# A helical minibinder against ribosomal protein uL18

A tyrosine lay at the heart of the site, on a strand flanked by loops, offering a ring to pack against and a hydroxyl for hydrogen bonding. It belonged to the target, large ribosomal subunit protein uL18 from Blochmanniella pennsylvanica.

Target sequence: MNKKDARIKRAVKTRKKLYKLDAIRLVIHRTCRHIYAQIIAKDNSNVLVAASTTEKLISSQLTTTSNKKAAAIVGKIIAERAIKKGIINVSFDRSGFKYHGRVKMLADRARQTGLSF

The binder had 69 residues and met the site with two helices.

Starting sequence: QEEEEEDLEEEIIEIRYFKRMVRRQLANAEAKLAADGDEDTEETIRQLRVQLQGLEEELEELEEELEEQ

Co-folded model of the target and the binder:
Amino acid sequence: MNKKDARIKRAVKTRKKLYKLDAIRLVIHRTCRHIYAQIIAKDNSNVLVAASTTEKLISSQLTTTSNKKAAAIVGKIIAERAIKKGIINVSFDRSGFKYHGRVKMLADRARQTGLSF
Amino acid sequence: QEEEEEDLEEEIIEIRYFKRMVRRQLANAEAKLAADGDEDTEETIRQLRVQLQGLEEELEELEEELEEQ
């Protein structure tokens, strides 16, 4: 089993736990070039808001779209969009990524901006 | 260098997986828009299309990089 299969298995386990809790989820994915965030409804089918460094509004503020600063900005924007729609309480779904570095930075900024998780 | 190629191949597979997920999310949102006509759903669709396009561009770049190695 390689690193990717292990990460995918961790993501599946996390999703099963969150589905059981029937929670609105803040989900992150990171790649070599970009950071993506989504807030997904309890039914796991509807995306309520999304934000990523692929948006020109966000990428134009950055020299690099895959570092901790970029993660922080995505965290702020996703939280602002969620709060505008009245979404405050979420569960964090790190999609099998470890909770440090860019993932932690996104989460910390989202909390600072007003999300509760 | 073999470790770097393995990491690149793993990244490509992860992006393909996430891209399929975003395609399904977008299809769901488009079906909801057709049923309800909700303006919030239109905004979500625009946001997801940007994510999908970015994933497609990133995947293409990584696949070219892999072929060069």

Nothing was measured in a laboratory: every structure was predicted, and every effect was judged from the modelled interface. Each design was made from, and compared with, the best design so far. Mutated residues below are always the binder's, and the partners they touched are the target's.

## The central strands and neighbouring loops

The first design changed isoleucine 13 to arginine and glutamine 51 to methionine. Ile13 had no lasting contact. Gln51, on the second helix, lay against the central Tyr36 and Ser52, and hydrogen-bonded to Gln38 and the backbones of Ala37 and Ala51. The pair was predicted to be tolerated, without gain, and was not kept. Arg13 found no partner, while Met51 packed against Tyr36 and Gln38, perhaps making up for the lost hydrogen bonds.

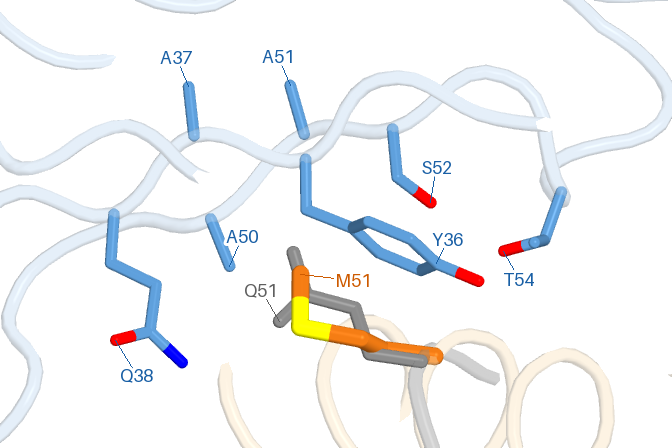
Glutamine 51 (gray) to methionine (orange), with the target's Tyr36, Gln38 and Ser52 in blue. Each close-up shows one of several predicted models, with close polar atoms joined by dashes; the text counts only contacts that most of the models share.

Next came glutamate 11 to aspartate, isoleucine 13 to arginine, glutamine 25 to histidine and glutamate 58 to glutamine. Glu11 had hydrogen-bonded to the Cys32 backbone, Gln25 to Gln38, and Glu58 to Thr31, Tyr36 and the Arg33 backbone. This set was expected to reduce affinity greatly. Of those bonds, only the one to Thr31 survived. Aspartate was probably too short to reach, and a neutral amide may have been a poor substitute for a carboxylate accepting several bonds.

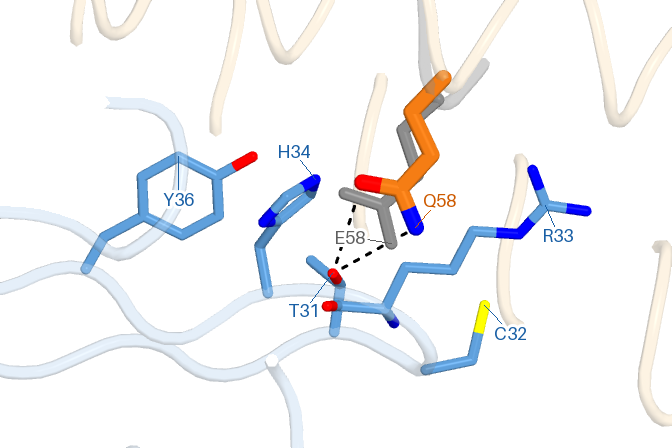
Glutamate 58 to glutamine, beside the target's Thr31, Arg33 and Tyr36.

Asparagine 28 to phenylalanine and glutamine 47 to leucine replaced side chains that hydrogen-bonded to the backbones of Ser45 and Ala50, respectively. The mutations were predicted to be advantageous and were carried forward. Phe28 rested on Ser45 and Asn46, Leu47 met Ala50 and Glu55, and the binder's Gln25 gained a bond to the Asn44 backbone. Nonpolar packing apparently outweighed the loss of several backbone hydrogen bonds, though neither mutation could be credited alone.

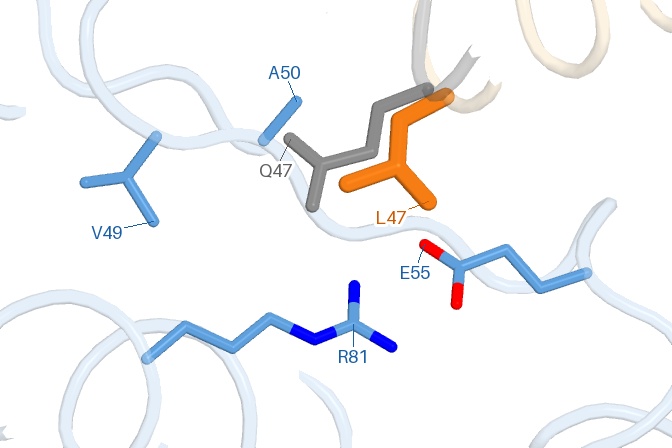
Glutamine 47 to leucine, near the target's Ala50, Glu55 and Arg81.

Valine 50 to isoleucine was paired with glutamine 51 to methionine. Val50 had touched Thr54 and Glu55, and Gln51 had engaged Tyr36, Gln38 and Ser52. Predicted affinity hardly moved, so neither was retained. Ile50 kept Thr54, and Met51 kept Tyr36 and Ser52, suggesting again that a long, flexible side chain could serve at position 51.

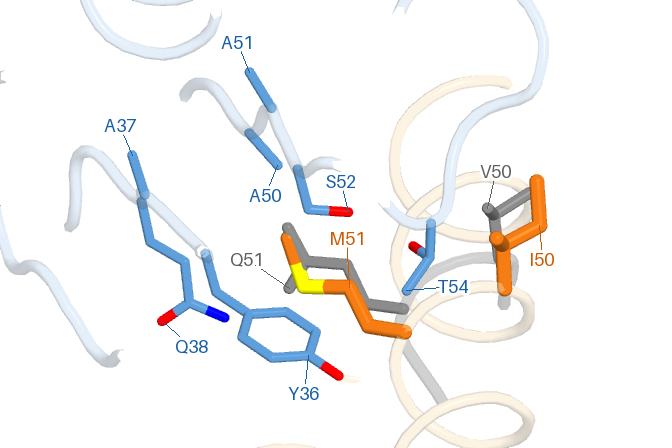
Valine 50 to isoleucine and glutamine 51 to methionine, facing the target's Tyr36, Ser52 and Thr54.

Another design combined glutamate 11 to glutamine, glutamine 25 to valine, glycine 54 to methionine and glutamate 58 to isoleucine. The glutamates had hydrogen-bonded to the loop around Cys32, Gln25 had bonded to Gln38 and Asn44, and Gly54 had grazed Tyr36 and Thr54. The combination was predicted to be severely damaging. The binder could not be placed reliably, leaving its contacts unknown. Lost hydrogen bonds and crowding at position 54 were both plausible causes.

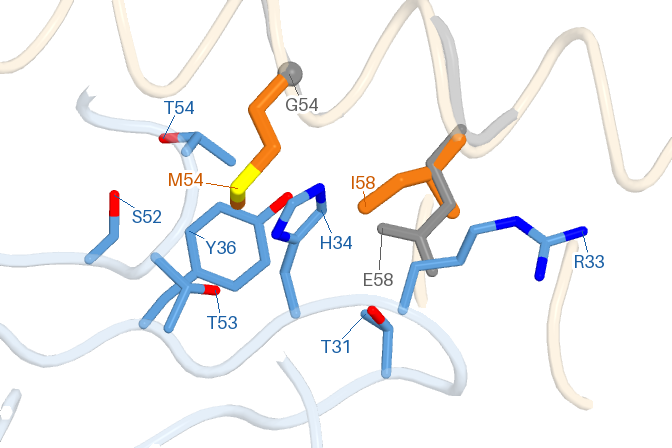
Glutamate 58 to isoleucine and glycine 54 to methionine, overlaid on the earlier pose near the target's Thr31, Tyr36 and Thr54.

Phenylalanine 18 to valine and glutamine 51 to valine altered residues that met Tyr36 from different helices. Phe18 also touched His29 and Gln38. This was expected to hurt badly. Val18 reached only His29, Val51 reached only Tyr36, and the binder's Leu48 came away from Val47. The short, branched side chains probably left the centre underfilled.

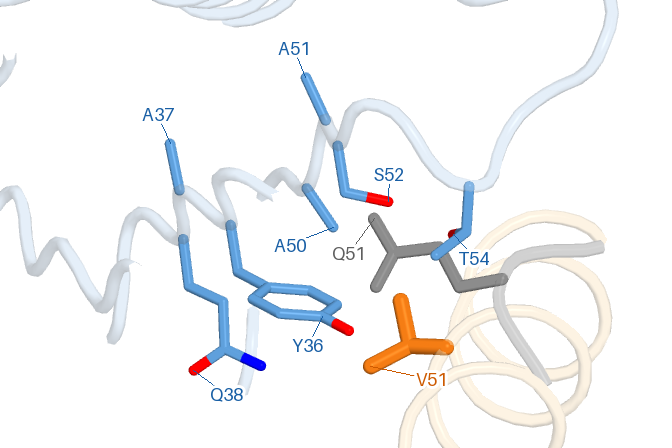
Glutamine 51 to valine, opposite the target's Tyr36, Gln38 and Ser52.

The same neighbours of the target's Tyr36 were then changed by phenylalanine 18 to arginine and glutamine 51 to valine. A large drop in affinity was predicted. Arg18 contacted only His29, and Val51 only Tyr36. Length at position 18 seemed insufficient to restore the packing, although the shared Val51 could have accounted for much of both losses.

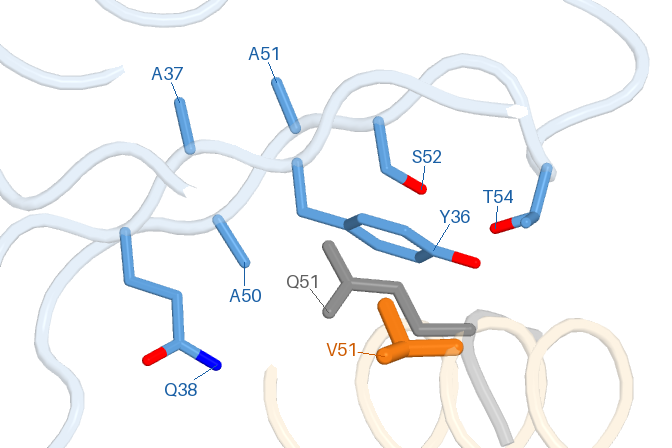
Glutamine 51 to valine, with the target's Tyr36, Ala37 and Gln38.

## The Arg33 loop and the Thr54 edge

Valine 50 to phenylalanine and glutamate 58 to tryptophan put rings where Val50 had touched Thr54 and Glu55 and where Glu58 had bonded to Thr31, Arg33 and Tyr36. The design was expected to reduce affinity. Phe50 made a backbone hydrogen bond to Thr54, while Trp58 lay along Thr31, Cys32 and Arg33 without hydrogen bonding. Bulk apparently did not replace the carboxylate's polar contacts.

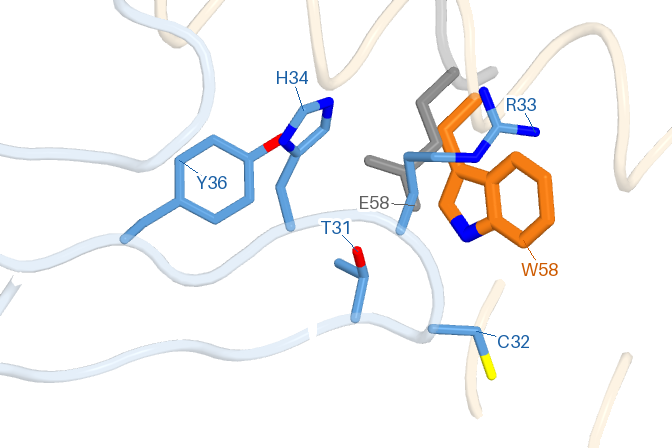
Glutamate 58 to tryptophan, beside the target's Thr31, Cys32 and Arg33.

The following design made glutamate 5 to lysine, glutamate 14 to serine, glutamate 61 to isoleucine and glutamate 65 to leucine. In the best design so far, only Glu61 among these held a steady contact, a salt bridge to Arg33. The set was expected to help, and all were adopted. Ser14 hydrogen-bonded to His29 and Ile61 packed against Arg33, while Lys5 and Leu65 stayed unengaged. Either new contact, or less repulsion within the very acidic binder, might have explained the gain.

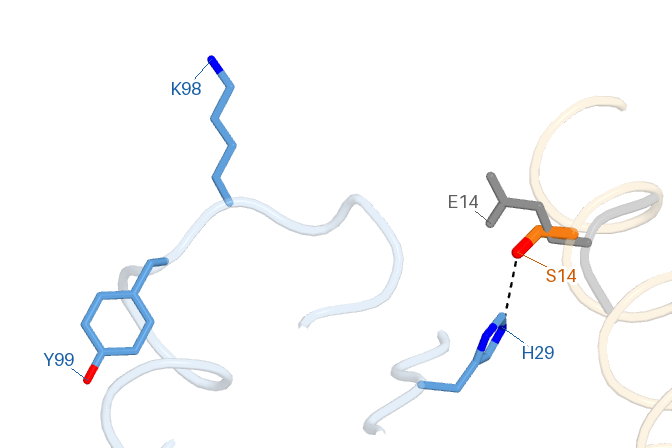
Glutamate 14 to serine, near the target's His29, Lys98 and Tyr99.

Valine 50 to isoleucine returned alongside glutamine 53 to arginine. Val50 sat against Thr54 and Glu55, and Gln53 had no stable partner. The changes were predicted to be neutral and were left behind. Ile50 kept the same neighbours and Arg53 found none, so the extra carbon at position 50 seemingly added little.

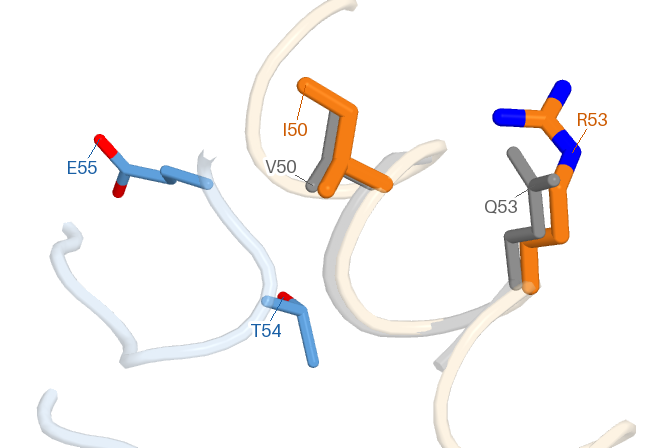
Valine 50 to isoleucine and glutamine 53 to arginine, by the target's Thr54 and Glu55.

## The surface from Val47 to Glu55

Arginine 24 to glycine, threonine 44 to glycine, leucine 47 to serine and glutamate 57 to alanine all shortened side chains. Arg24 had brushed Ser45, Thr44 had touched Val47, Leu47 had covered Ala50 and Glu55, and Glu57 had been free. The result was predicted to be damaging. Gly44 lost its contact and Ser47 only skimmed Ala50. Thinner packing was a likely cause, and the glycines may also have loosened the helices.

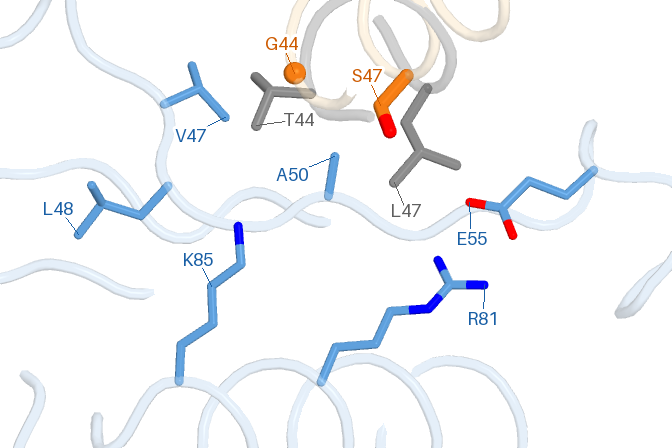
Leucine 47 to serine and threonine 44 to glycine, facing the target's Val47, Ala50 and Glu55.

Glutamine 25 to tyrosine and glutamate 58 to tyrosine replaced an amide bonded to Gln38 and a carboxylate bonded to Thr31, Arg33 and Tyr36. Together they were expected to reduce affinity sharply. Tyr25 packed against Ile40, Ser45 and Val47, and Tyr58 against Thr31, Cys32 and Arg33. Neither kept the hydrogen bonds, which suggested that polar fit mattered more here than surface covered.

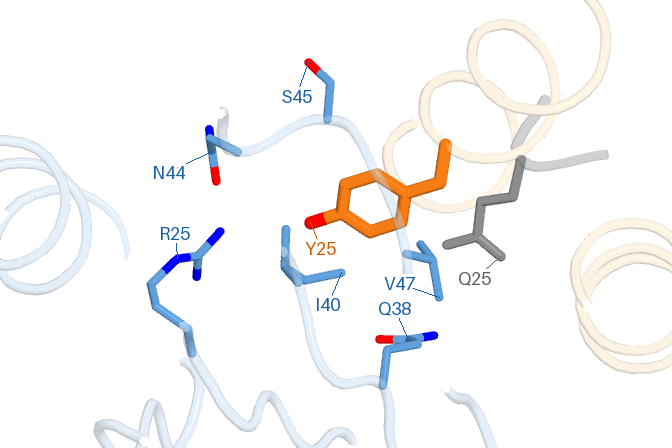
Glutamine 25 to tyrosine, among the target's Gln38, Ile40, Ser45 and Val47.

Valine 50 to threonine accompanied glutamine 51 to methionine. Val50 had rested on Thr54 and Glu55, while Gln51 had bonded to Ala37, Gln38 and Ala51. These mutations were predicted to be tolerated, leaving the best design so far unchanged. Thr50 scarcely reached Thr54, and Met51 lay against Tyr36 and Ser52. Side-chain packing at position 50 appeared to contribute little.

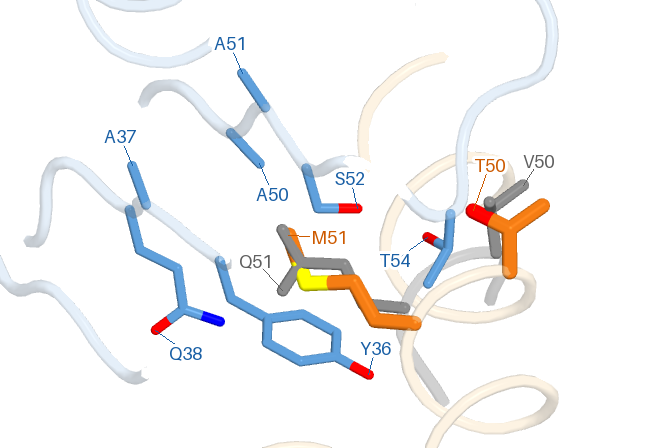
Valine 50 to threonine and glutamine 51 to methionine, near the target's Tyr36, Ser52 and Thr54.

Then came serine 14 to glutamate, phenylalanine 18 to tyrosine, leucine 47 to lysine and valine 50 to alanine. Ser14 had bonded to His29, Phe18 had spanned His29, Tyr36 and Gln38, and Leu47 and Val50 had both touched Glu55. The design was expected to hurt. Glu14 lost the bond, Tyr18 retained only His29, and Ala50 made just a backbone bond to Thr54. Lys47 came close to the target's Arg81, so repulsion between positive charges may have compounded those losses.

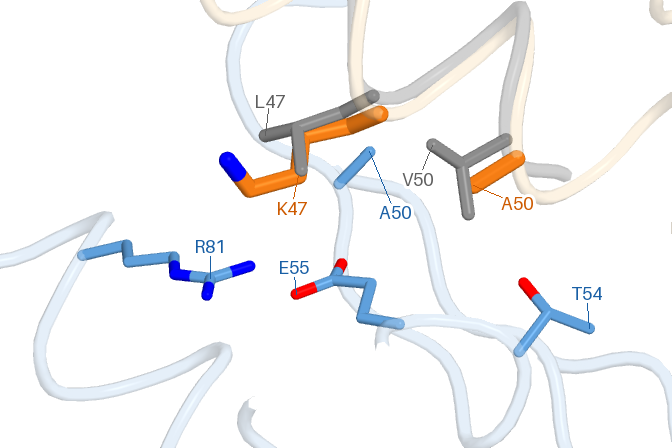
Leucine 47 to lysine and valine 50 to alanine, with the target's Thr54, Glu55 and Arg81.

## The two ends of the interface

Threonine 44 to valine and leucine 62 to asparagine lay far apart on the second helix. Thr44 had touched Val47, and Leu62 had no persistent contact. The pair was expected to enhance affinity and was carried forward. Val44 stayed against Val47, and Asn62 hydrogen-bonded to Arg33, which the binder's Glu58 released. A better nonpolar match, the new bond, or both could have been responsible.

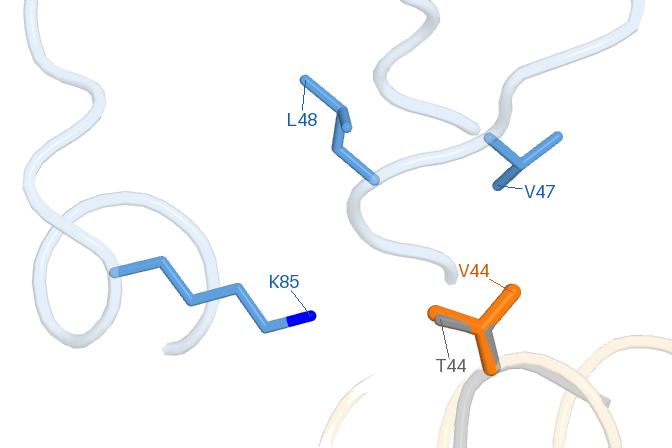
Threonine 44 to valine, beside the target's Val47, Leu48 and Lys85.

Leucine 33 to phenylalanine changed a residue with no regular partner, and valine 50 to isoleucine changed one touching Thr54 and Glu55. No real difference in affinity was predicted, and neither was adopted. Phe33 remained free and Ile50 kept the same contacts. The binder's Val44 additionally reached the target's Leu48, apparently to little effect.

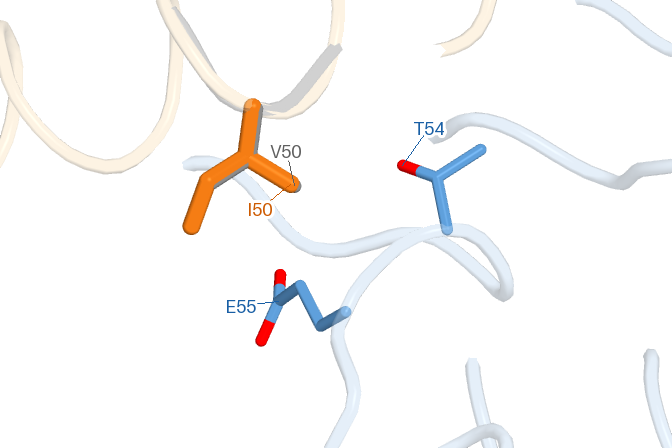
Valine 50 to isoleucine, against the target's Thr54 and Glu55.

Glutamate 11 to leucine and glutamate 58 to histidine replaced acids that had hydrogen-bonded to the target, the first to the Cys32 backbone and the second to Thr31 and Tyr36. This was predicted to be highly damaging. Leu11 only grazed Cys32, and His58 kept the bond to Thr31 but not the one to Tyr36. The loop and adjoining strand probably suited long, negatively charged hydrogen-bond acceptors.

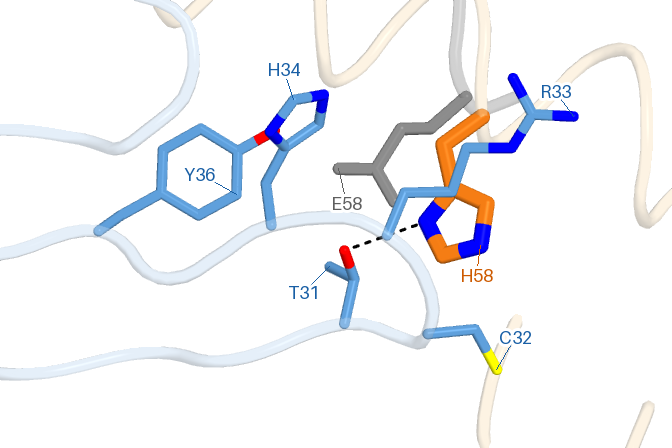
Glutamate 58 to histidine, beside the target's Thr31, Cys32 and Tyr36.

Glutamate 39 to proline and glutamine 53 to arginine involved residues without steady target contacts. They were expected neither to help nor to hurt, and were not kept. Neither new residue engaged the target. Proline was probably accommodated because it sat near the start of the second helix, where its ring disturbs the backbone least.

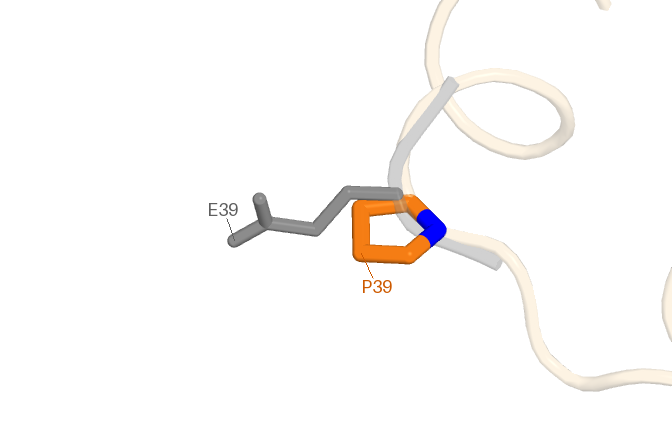
Glutamate 39 to proline, with no target residue near enough to show.

## The whole interface

The best design overall was the one that introduced Val44 and Asn62, having inherited Phe28, Leu47, Lys5, Ser14, Ile61 and Leu65. It was predicted to be far better than the starting design, and its interface was modelled with confidence.

Final sequence: QEEEKEDLEEEIISIRYFKRMVRRQLAFAEAKLAADGDEDTEEVIRLLRVQLQGLEEELEINEELLEEQ

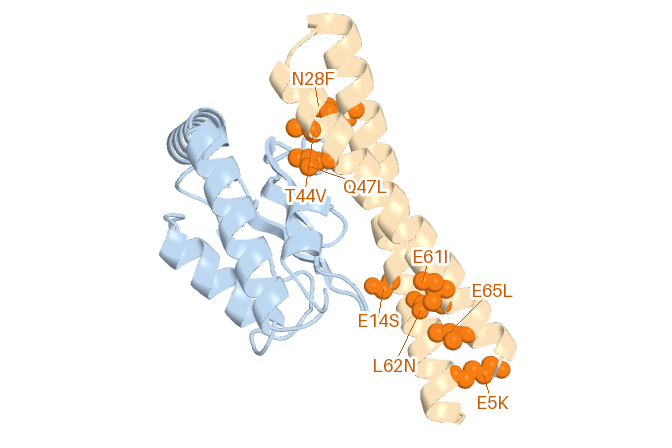
The final complex, with the target pale blue, the binder pale orange and side chains differing from the start as orange spheres.

The predictions favored a binder that surrounded the target's Tyr36 with Phe18, Leu55 and a long side chain at position 51, either glutamine or methionine. They also favored well-placed polar groups: Glu11 and Glu58 facing the target's Thr31 loop, and Gln25 reaching its Gln38. Every design that replaced Glu58 was expected to hurt, though each carried other mutations, and Glu11 and Gln25 were never changed without it.

Around that centre, the predictions favored nonpolar binder residues, with Phe28 on Ser45 and Asn46, Val44 on Val47, Leu47 on Ala50 and Ile61 on Arg33. Small polar side chains, Ser14 and Asn62, supplied hydrogen bonds to the target's His29 and Arg33. These gains arrived in groups, so individual shares remained uncertain. Binder position 50 accepted valine, isoleucine or threonine.

The predictions disfavored designs that traded the binder's polar anchors for aromatic or aliphatic groups, replaced Phe18 while shortening position 51, stripped the side chains at 44 and 47, or brought a positive charge near the target's Arg81.